The starting design is a nanobody modelled against a Trm112p-like protein from Roseimaritima. Its CDR3 loop lies along a short target strand and the hydrophobic surface nearby, with CDR1 and CDR2 alongside. The structures and binding outcomes here are all computed, with no affinity experiments behind them.

Target: MIDQELLALIRCPITNQPLKQASDDLVSRCNQGVTAGTLQDRGQRAVTEPIEQLLVTEDQQWGYPVRSEIPTLIPDWAIELAAMPAE

Starting nanobody: QVQLQESGGGLVQAGDSLRLSCTTSGSISSIIYVGWFRQAPGEEREFGASIYRDGDTYYADSVKGRFTISRDNAKNTVYLQMNSLKAEDTAVYYCAAGRTIIGVLESFYDYWGQGTQVTVSS

Predicted starting complex, target first:
């Protein structure tokens, strides 16, 4: 679980939107995409490592993975949530 | 505490190459990545390049293809190889280390060196 004080200090590096923690359902859908090889980052690379937690923009365009309680806020490595199949 | 010491700055001609070094010491086991920033006169400090514990690298568009970040773990040293230098590359170059957030913003880096001047004359 990421620290709430830390979460209040960070912003999406692309859109400057606040970030919030994604639901367990969204994380599970992302990990299904990781397994299927269909989840892409903004740099058009496949995301190959499972995600423990996800920080998302308010509009849910971009997601940032958290692994070992460390978020990765790299613009080209942001996960394209709009590219995921609709459920 | 972590200490960072830059070296290798200087005056060079446009088109030249220069290699900067950043040696880390102290409680370095907590560091998960090292990056280079630069600050030109009258400008805000800007991200240049970073290298992560797993060996992945990331570059700002302004230096991609010309600069290469690398690491020698035996010497606790991170290098910035700067090729095809331009007058626009004139800046104070800072190395910095992060431990809690991977990112490109200077606020994500916990430890900073004092900076080394690079001057590129035309």
């Amino acid at each position: 679980m990421i620290d709430q004080e830390l979460l209040a200090l960070i912003r999406c590096p692309i859109t400057n939107q606040p970030l919030k923690q994604a639901s367990d359902d969204l994380v599970s859908r992302c990990n299904q995409g990781v397994t299927a090889g269909t989840l892409q980052d903004r740099g058009q690379r496949a995301v190959t490592e499972p995600i423990e937690q996800l920080l998302v923009t308010e509009d849910q365009q971009w997601g940032y993975p958290v692994r070992s309680e460390i978020p990765t806020l790299i613009p080209d490595w942001a996960i394209e949530l709009a590219a995921m199949p609709a459920e | 505490q972590v200490q960072l010491q830059e070296s290798g700055g200087g005056l060079v001609q446009a088109g030249d190459s220069l290699r900067l070094s950043c040696t880390t010491s102290g409680s370095i086991s907590s560091i998960i990545y090292v990056g280079w920033f630069r600050q030109a006169p009258g400008e805000e400090r800007e991200f240049g390049a970073s290298i992560y514990r797993d060996g992945d690298t990331y570059y700002a568009d302004s230096v991609k293809g010309r600069f290469t970040i690398s690491r020698d773990n035996a010497k606790n040293t991170v290098y910035l190889q700067m090729n095809s230098l331009k007058a626009e590359d004139t800046a104070v170059y800072y190395c910095a280390a992060g431990r809690t957030i991977i990112g490109v913003l200077e606020s994500f880096y916990d430890y900073w060196g004092q900076g080394t001047q690079v001057t590129v004359s035309s």

Numbering is sequential along each chain, not by an antibody scheme. In CDR3, I102 makes backbone hydrogen bonds with the target's P71 and L73. Every substitution is in the nanobody, and each trial is compared with the template, the best design so far.

What does Y58S do in CDR2, where the tyrosine rests against the target's I74, D76 and W77? Predicted affinity decreases sharply, and no reliable pose emerges. Serine keeps a hydroxyl but is probably too small to cover this patch.

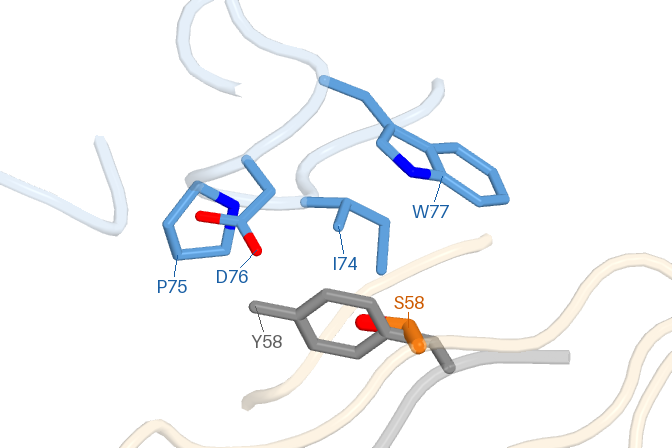
Y58S beside target I74, D76 and W77, with the old side chain gray, the new one orange and the target's residues blue. The close-ups each come from a single predicted structure, whose polar contacts are dashed; some don't hold up in repeat predictions, and the text doesn't count them.

How does Y58W/R99H/I102V/V104I fare? Besides Y58, it replaces residues that graze the target's I70 (R99), pack against I70, T72 and I74 (I102), and meet P75 (V104). It underperforms badly in silico. Without a dependable pose, the contacts cannot say which substitution is responsible.

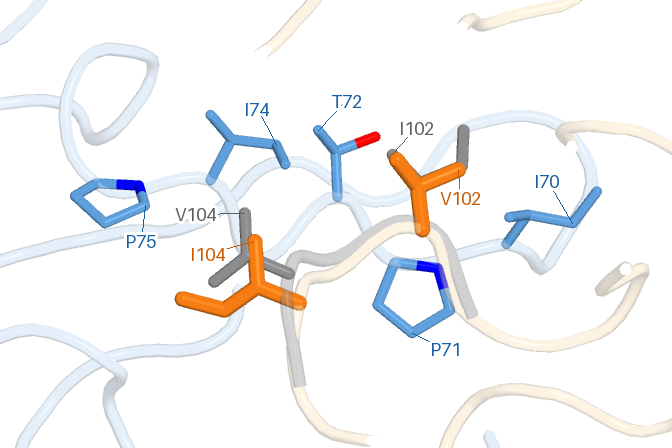
I102V and V104I near target I70, T72, I74 and P75.

What about Y33N/Y52P/I101G/V104I? Y33 has no lasting target contact, Y52 leans on the target's W77, I101 on L6, P71 and L73, and V104 on P75. Predicted affinity increases, and this becomes the template.

N33 and P52 make no consistent contact, and G101 only brushes the target's I70 and P71. I104, however, reaches P13 as well as P75 and forms a backbone hydrogen bond with L73. The binder's L105 now meets target I10 and F108 meets L6, while I102 leaves I74 and D61 approaches the like-charged D76. CDR3 may have settled into a better fit, though no one substitution can take the credit.

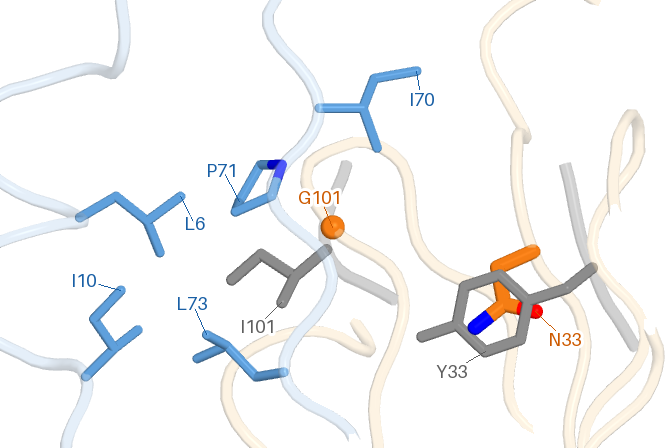
I101G and Y33N, with target L6, I70, P71 and L73.

What happens with L105H, at the leucine now touching the target's I10? The variant is expected to be a weaker binder. Histidine holds no steady contact, probably because its polar ring is a poorer partner for that hydrophobic side chain.

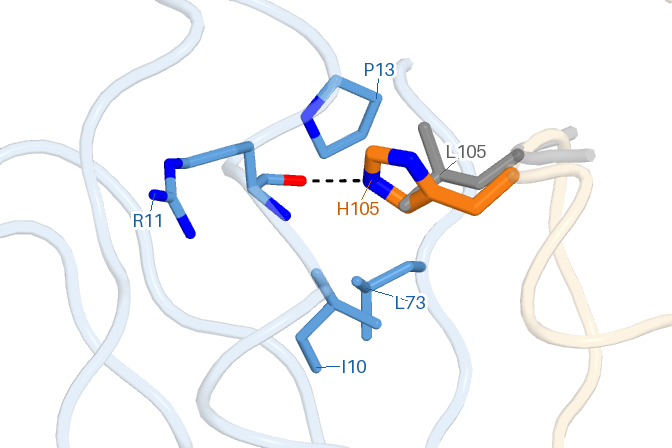
L105H near target I10, R11 and P13.

Where does Y58V/T100M/I102D/F108M lead? In this template, Y58 covers the target's I74 and W77, T100 skims L6, I70 and P71, I102 packs against I70 and T72, and F108 spans L6, I10, P71 and L73. The set is computed to be highly unfavorable and yields no trustworthy pose. A charge beside target I70 is one plausible cause among several.

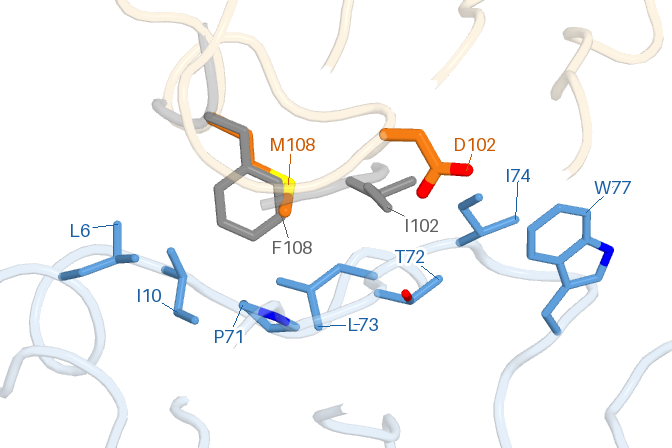
I102D and F108M laid onto the template's pose, near target L6, I10, P71 and T72.

How does CDR3 respond to I104M/L105I/S107F/F108I? I104 sits on the target's P13 and P75, L105 touches I10, S107 grazes it, and F108 covers the patch around L73. Predicted affinity decreases steeply, leaving the pose uncertain. All the new side chains are hydrophobic, which suggests that shape matters too.

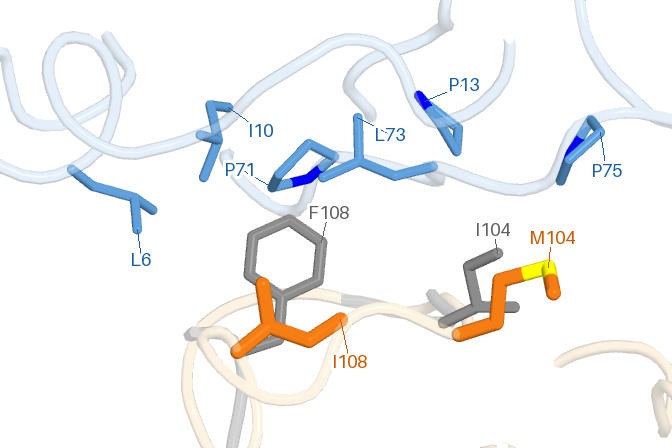
F108I and I104M among target L6, I10, P13, L73 and P75.

What does I102W do to the position lying against the target's I70 and T72? The result is expected to be a much weaker binder, with no convincing pose. The bulky indole may not fit while the backbone stays paired with the target strand.

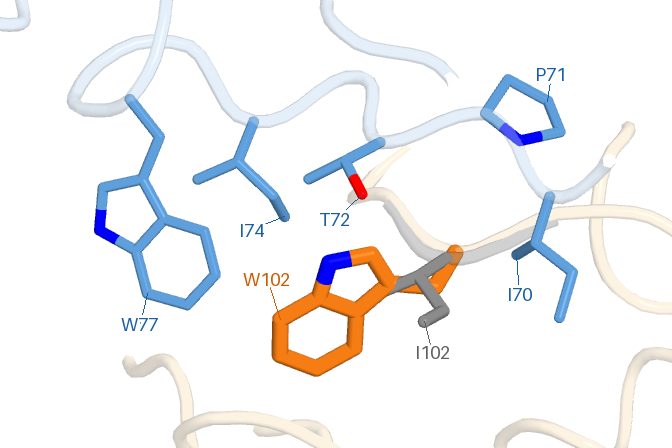
I102W beside target I70, P71 and T72.

And I32D/T57N/G101M/I102W? I32 and I102 both contact the target's I70, while T57 lightly touches W77 and G101 brushes I70 and P71. This combination falls far short of the template in silico and has no reliable pose. I102W does that alone, so we learn little about the others.

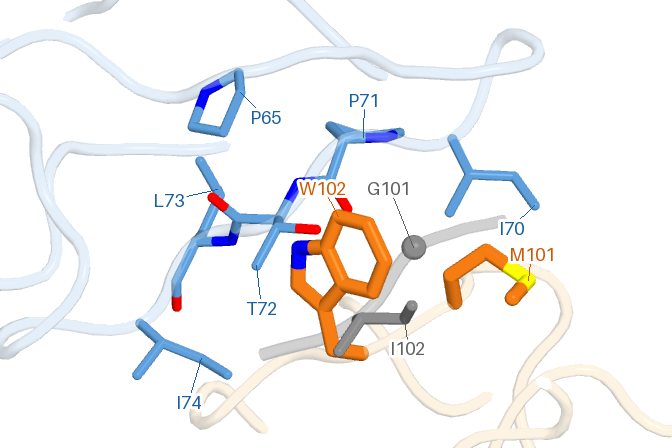
I102W and G101M laid onto the template's pose, near target I70, P71 and T72.

What comes of Y58V/G101Y/I104P/S107G? Y58 packs against the target's I74 and W77, and I104 against P13 and P75, whereas G101 only grazes I70 and P71, and S107 only I10. The changes are computed to be strongly unfavorable, and the pose is unresolved. Proline lacks a backbone NH and could disturb the pairing with target L73, but its effect is not isolated.

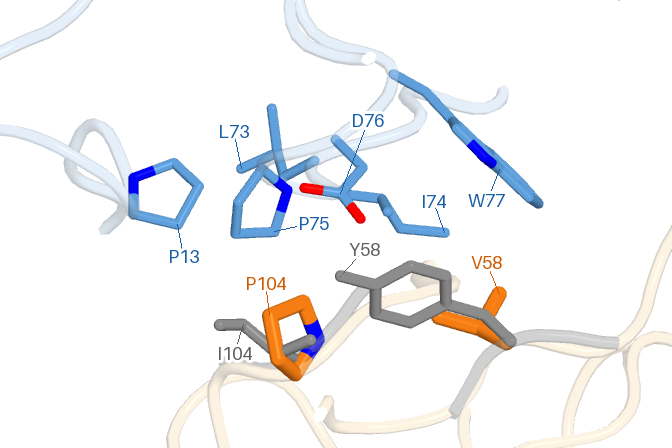
Y58V and I104P laid onto the template's pose, near target P13, I74, P75 and W77.

How does I102L, a swap of isomers against the target's I70 and T72, compare? Predicted affinity decreases. Leucine keeps both contacts and the backbone hydrogen bonds, but the binder's F108 loses target L6. Isoleucine's branch next to the backbone favors an extended conformation and may position the loop better.

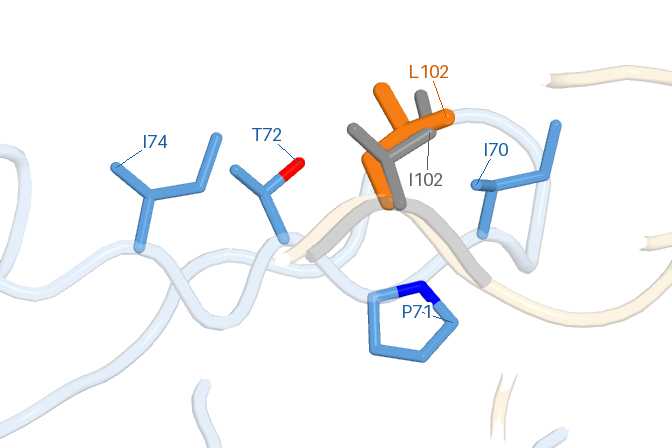
I102L beside target I70, P71 and T72.

What is the effect of T57F/Y58D/G103F/F108L? T57 skims the target's W77, Y58 covers I74 and W77, G103 brushes L73 and I74, and F108 spans L6, I10, P71 and L73. A far weaker binder is expected, and no credible pose is found. An acid near target D76 or crowding at binder position 103 could each contribute.

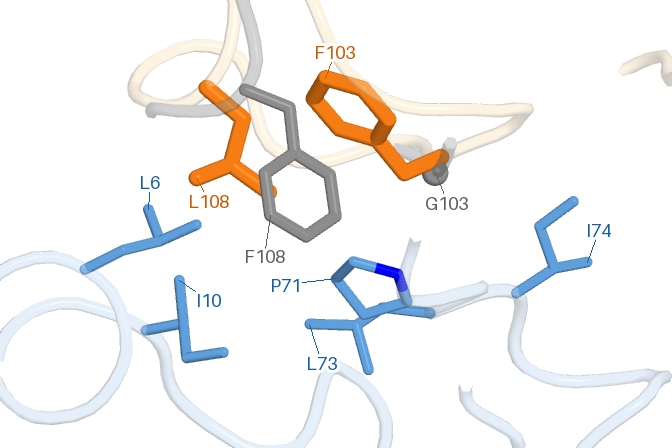
F108L and G103F laid onto the template's pose, near target L6, I10, L73 and I74.

What if I102M puts an unbranched chain against the target's I70 and T72? It underperforms by a wide margin in silico. The backbone bonds and T72 contact survive, but packing against I70 is gone. Backbone pairing alone seems insufficient without a side chain of the right shape.

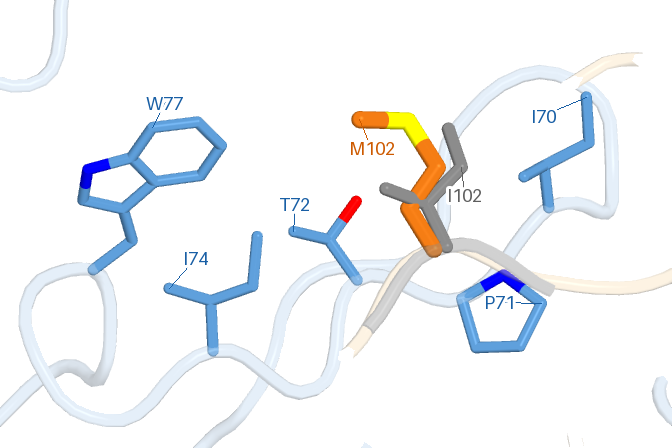
I102M near target I70, T72 and I74.

How does Y58W behave by itself, replacing the ring on the target's I74 and W77? It is computed to be unfavorable. Tryptophan keeps those contacts and adds D76, and the binder's D56 gains a salt bridge to target R45. However, the bridge from binder K64 to target D76 disappears, so the larger ring may shift this edge of the interface at a net cost.

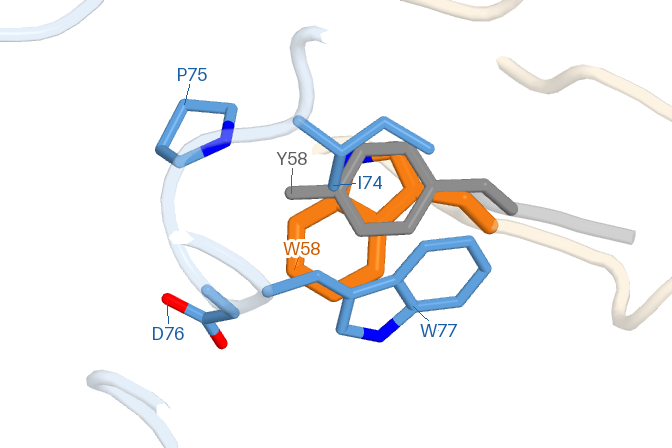
Y58W against target I74, D76 and W77.

What does F108D do where phenylalanine covers the target's L6, I10, P71 and L73? Predicted affinity decreases greatly, and the complex has no dependable pose. Aspartate would give up water to sit on this nonpolar patch, with no opposite charge to compensate.

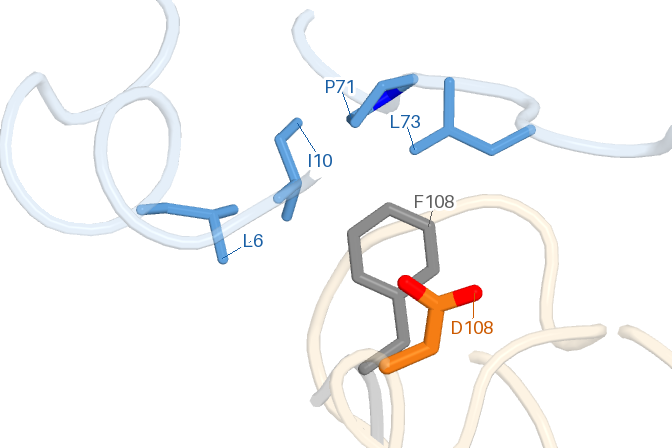
F108D laid onto the template's pose, among target L6, I10, P71 and L73.

And F108P, on that same patch? This variant is expected to bind much more weakly. Proline only just reaches target L73, and the binder also loses contacts from I102 to T72, L105 to I10 and K64 to D76. The short, rigid residue probably distorts the loop as well as uncovering the patch.

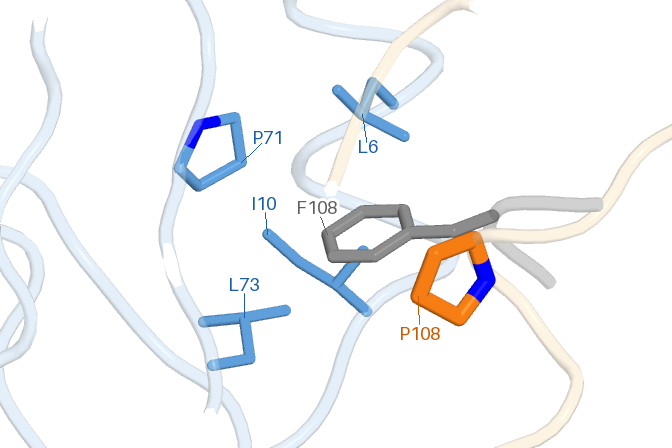
F108P near target L6, I10, P71 and L73.

What changes with T100S, where threonine skims the target's L6, I70 and P71? Predicted affinity is essentially unchanged, and the template keeps threonine. Serine packs against L6, and the missing methyl seems to matter little.

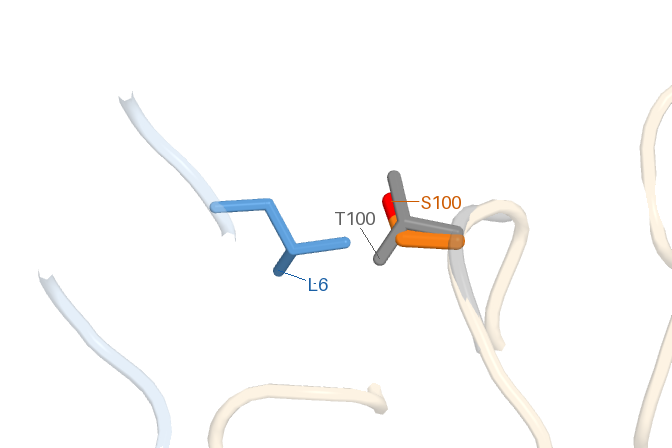
T100S beside target L6.

How does F108L fare alone, replacing the ring over the target's L6, I10, P71 and L73? It outperforms the template in silico and takes its place. Leucine packs only against L73, so the contacts do not explain the gain. It may fit more comfortably than phenylalanine while keeping the nonpolar reach that aspartate and proline lack. The earlier loss with T57F/Y58D/G103F/F108L therefore probably involves the other substitutions.

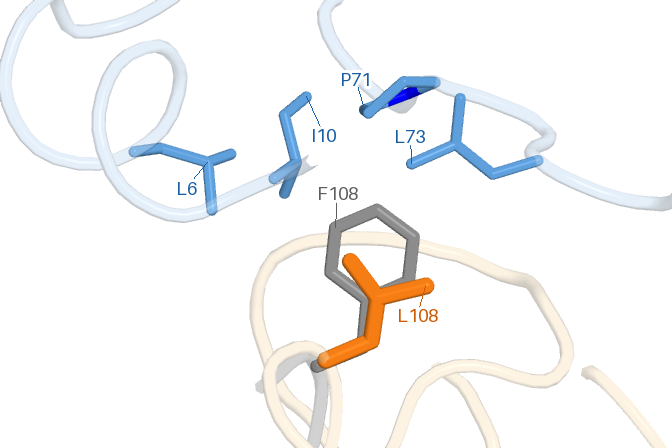
F108L among target L6, I10, P71 and L73.

What about T57S, at a threonine in light contact with the target's W77? It performs about the same in silico and is not carried forward. Serine grazes W77 too, suggesting that the methyl contributes little.

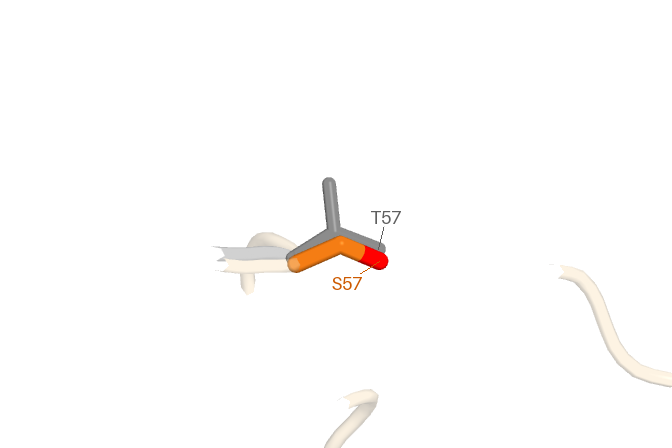
T57S, with no target residue close enough to be drawn.

The best design overall carries Y33N/Y52P/I101G/V104I/F108L. It is expected to be a much stronger binder than the start, although its modelled interface is only moderately confident.

Final nanobody: QVQLQESGGGLVQAGDSLRLSCTTSGSISSIINVGWFRQAPGEEREFGASIPRDGDTYYADSVKGRFTISRDNAKNTVYLQMNSLKAEDTAVYYCAAGRTGIGILESLYDYWGQGTQVTVSS

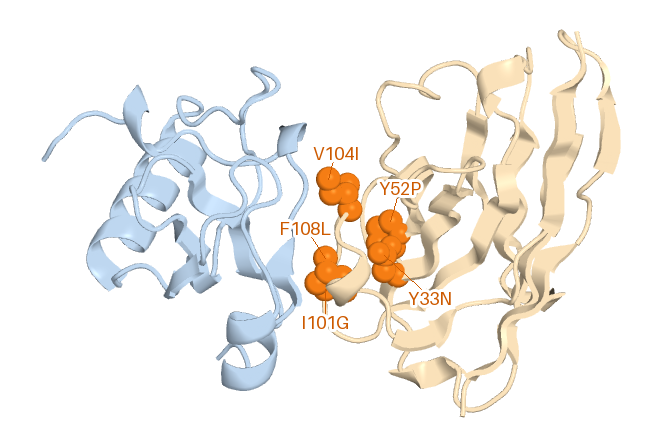
The final complex, with the target pale blue, the binder pale orange and side chains that differ from the start as orange spheres.

For this target, the predictions favor a CDR3 that pairs its backbone with the target's P71 and L73 and surrounds that pairing with medium-sized aliphatic side chains. Binder position 102 needs isoleucine against target I70 and T72, where leucine, methionine and tryptophan all do worse. Leucine is preferred at 108, against target L73, and beats histidine at 105, which meets target P13 in the final model. I104 covers the target's P13 and P75, though it was never tested alone.

Outside CDR3, the predictions favor tyrosine at 58, which in the final model packs against the target's I74, D76 and W77 and hydrogen-bonds to D76. The binder's K64 adds a salt bridge to that aspartate, and I32 rests on target I70. Positions 57 and 100 accept serine or threonine. Avoid serine or tryptophan at 58, extra bulk at 102, and aspartate or proline at 108. Here, the fit of a side chain appears to count for more than how many residues it touches.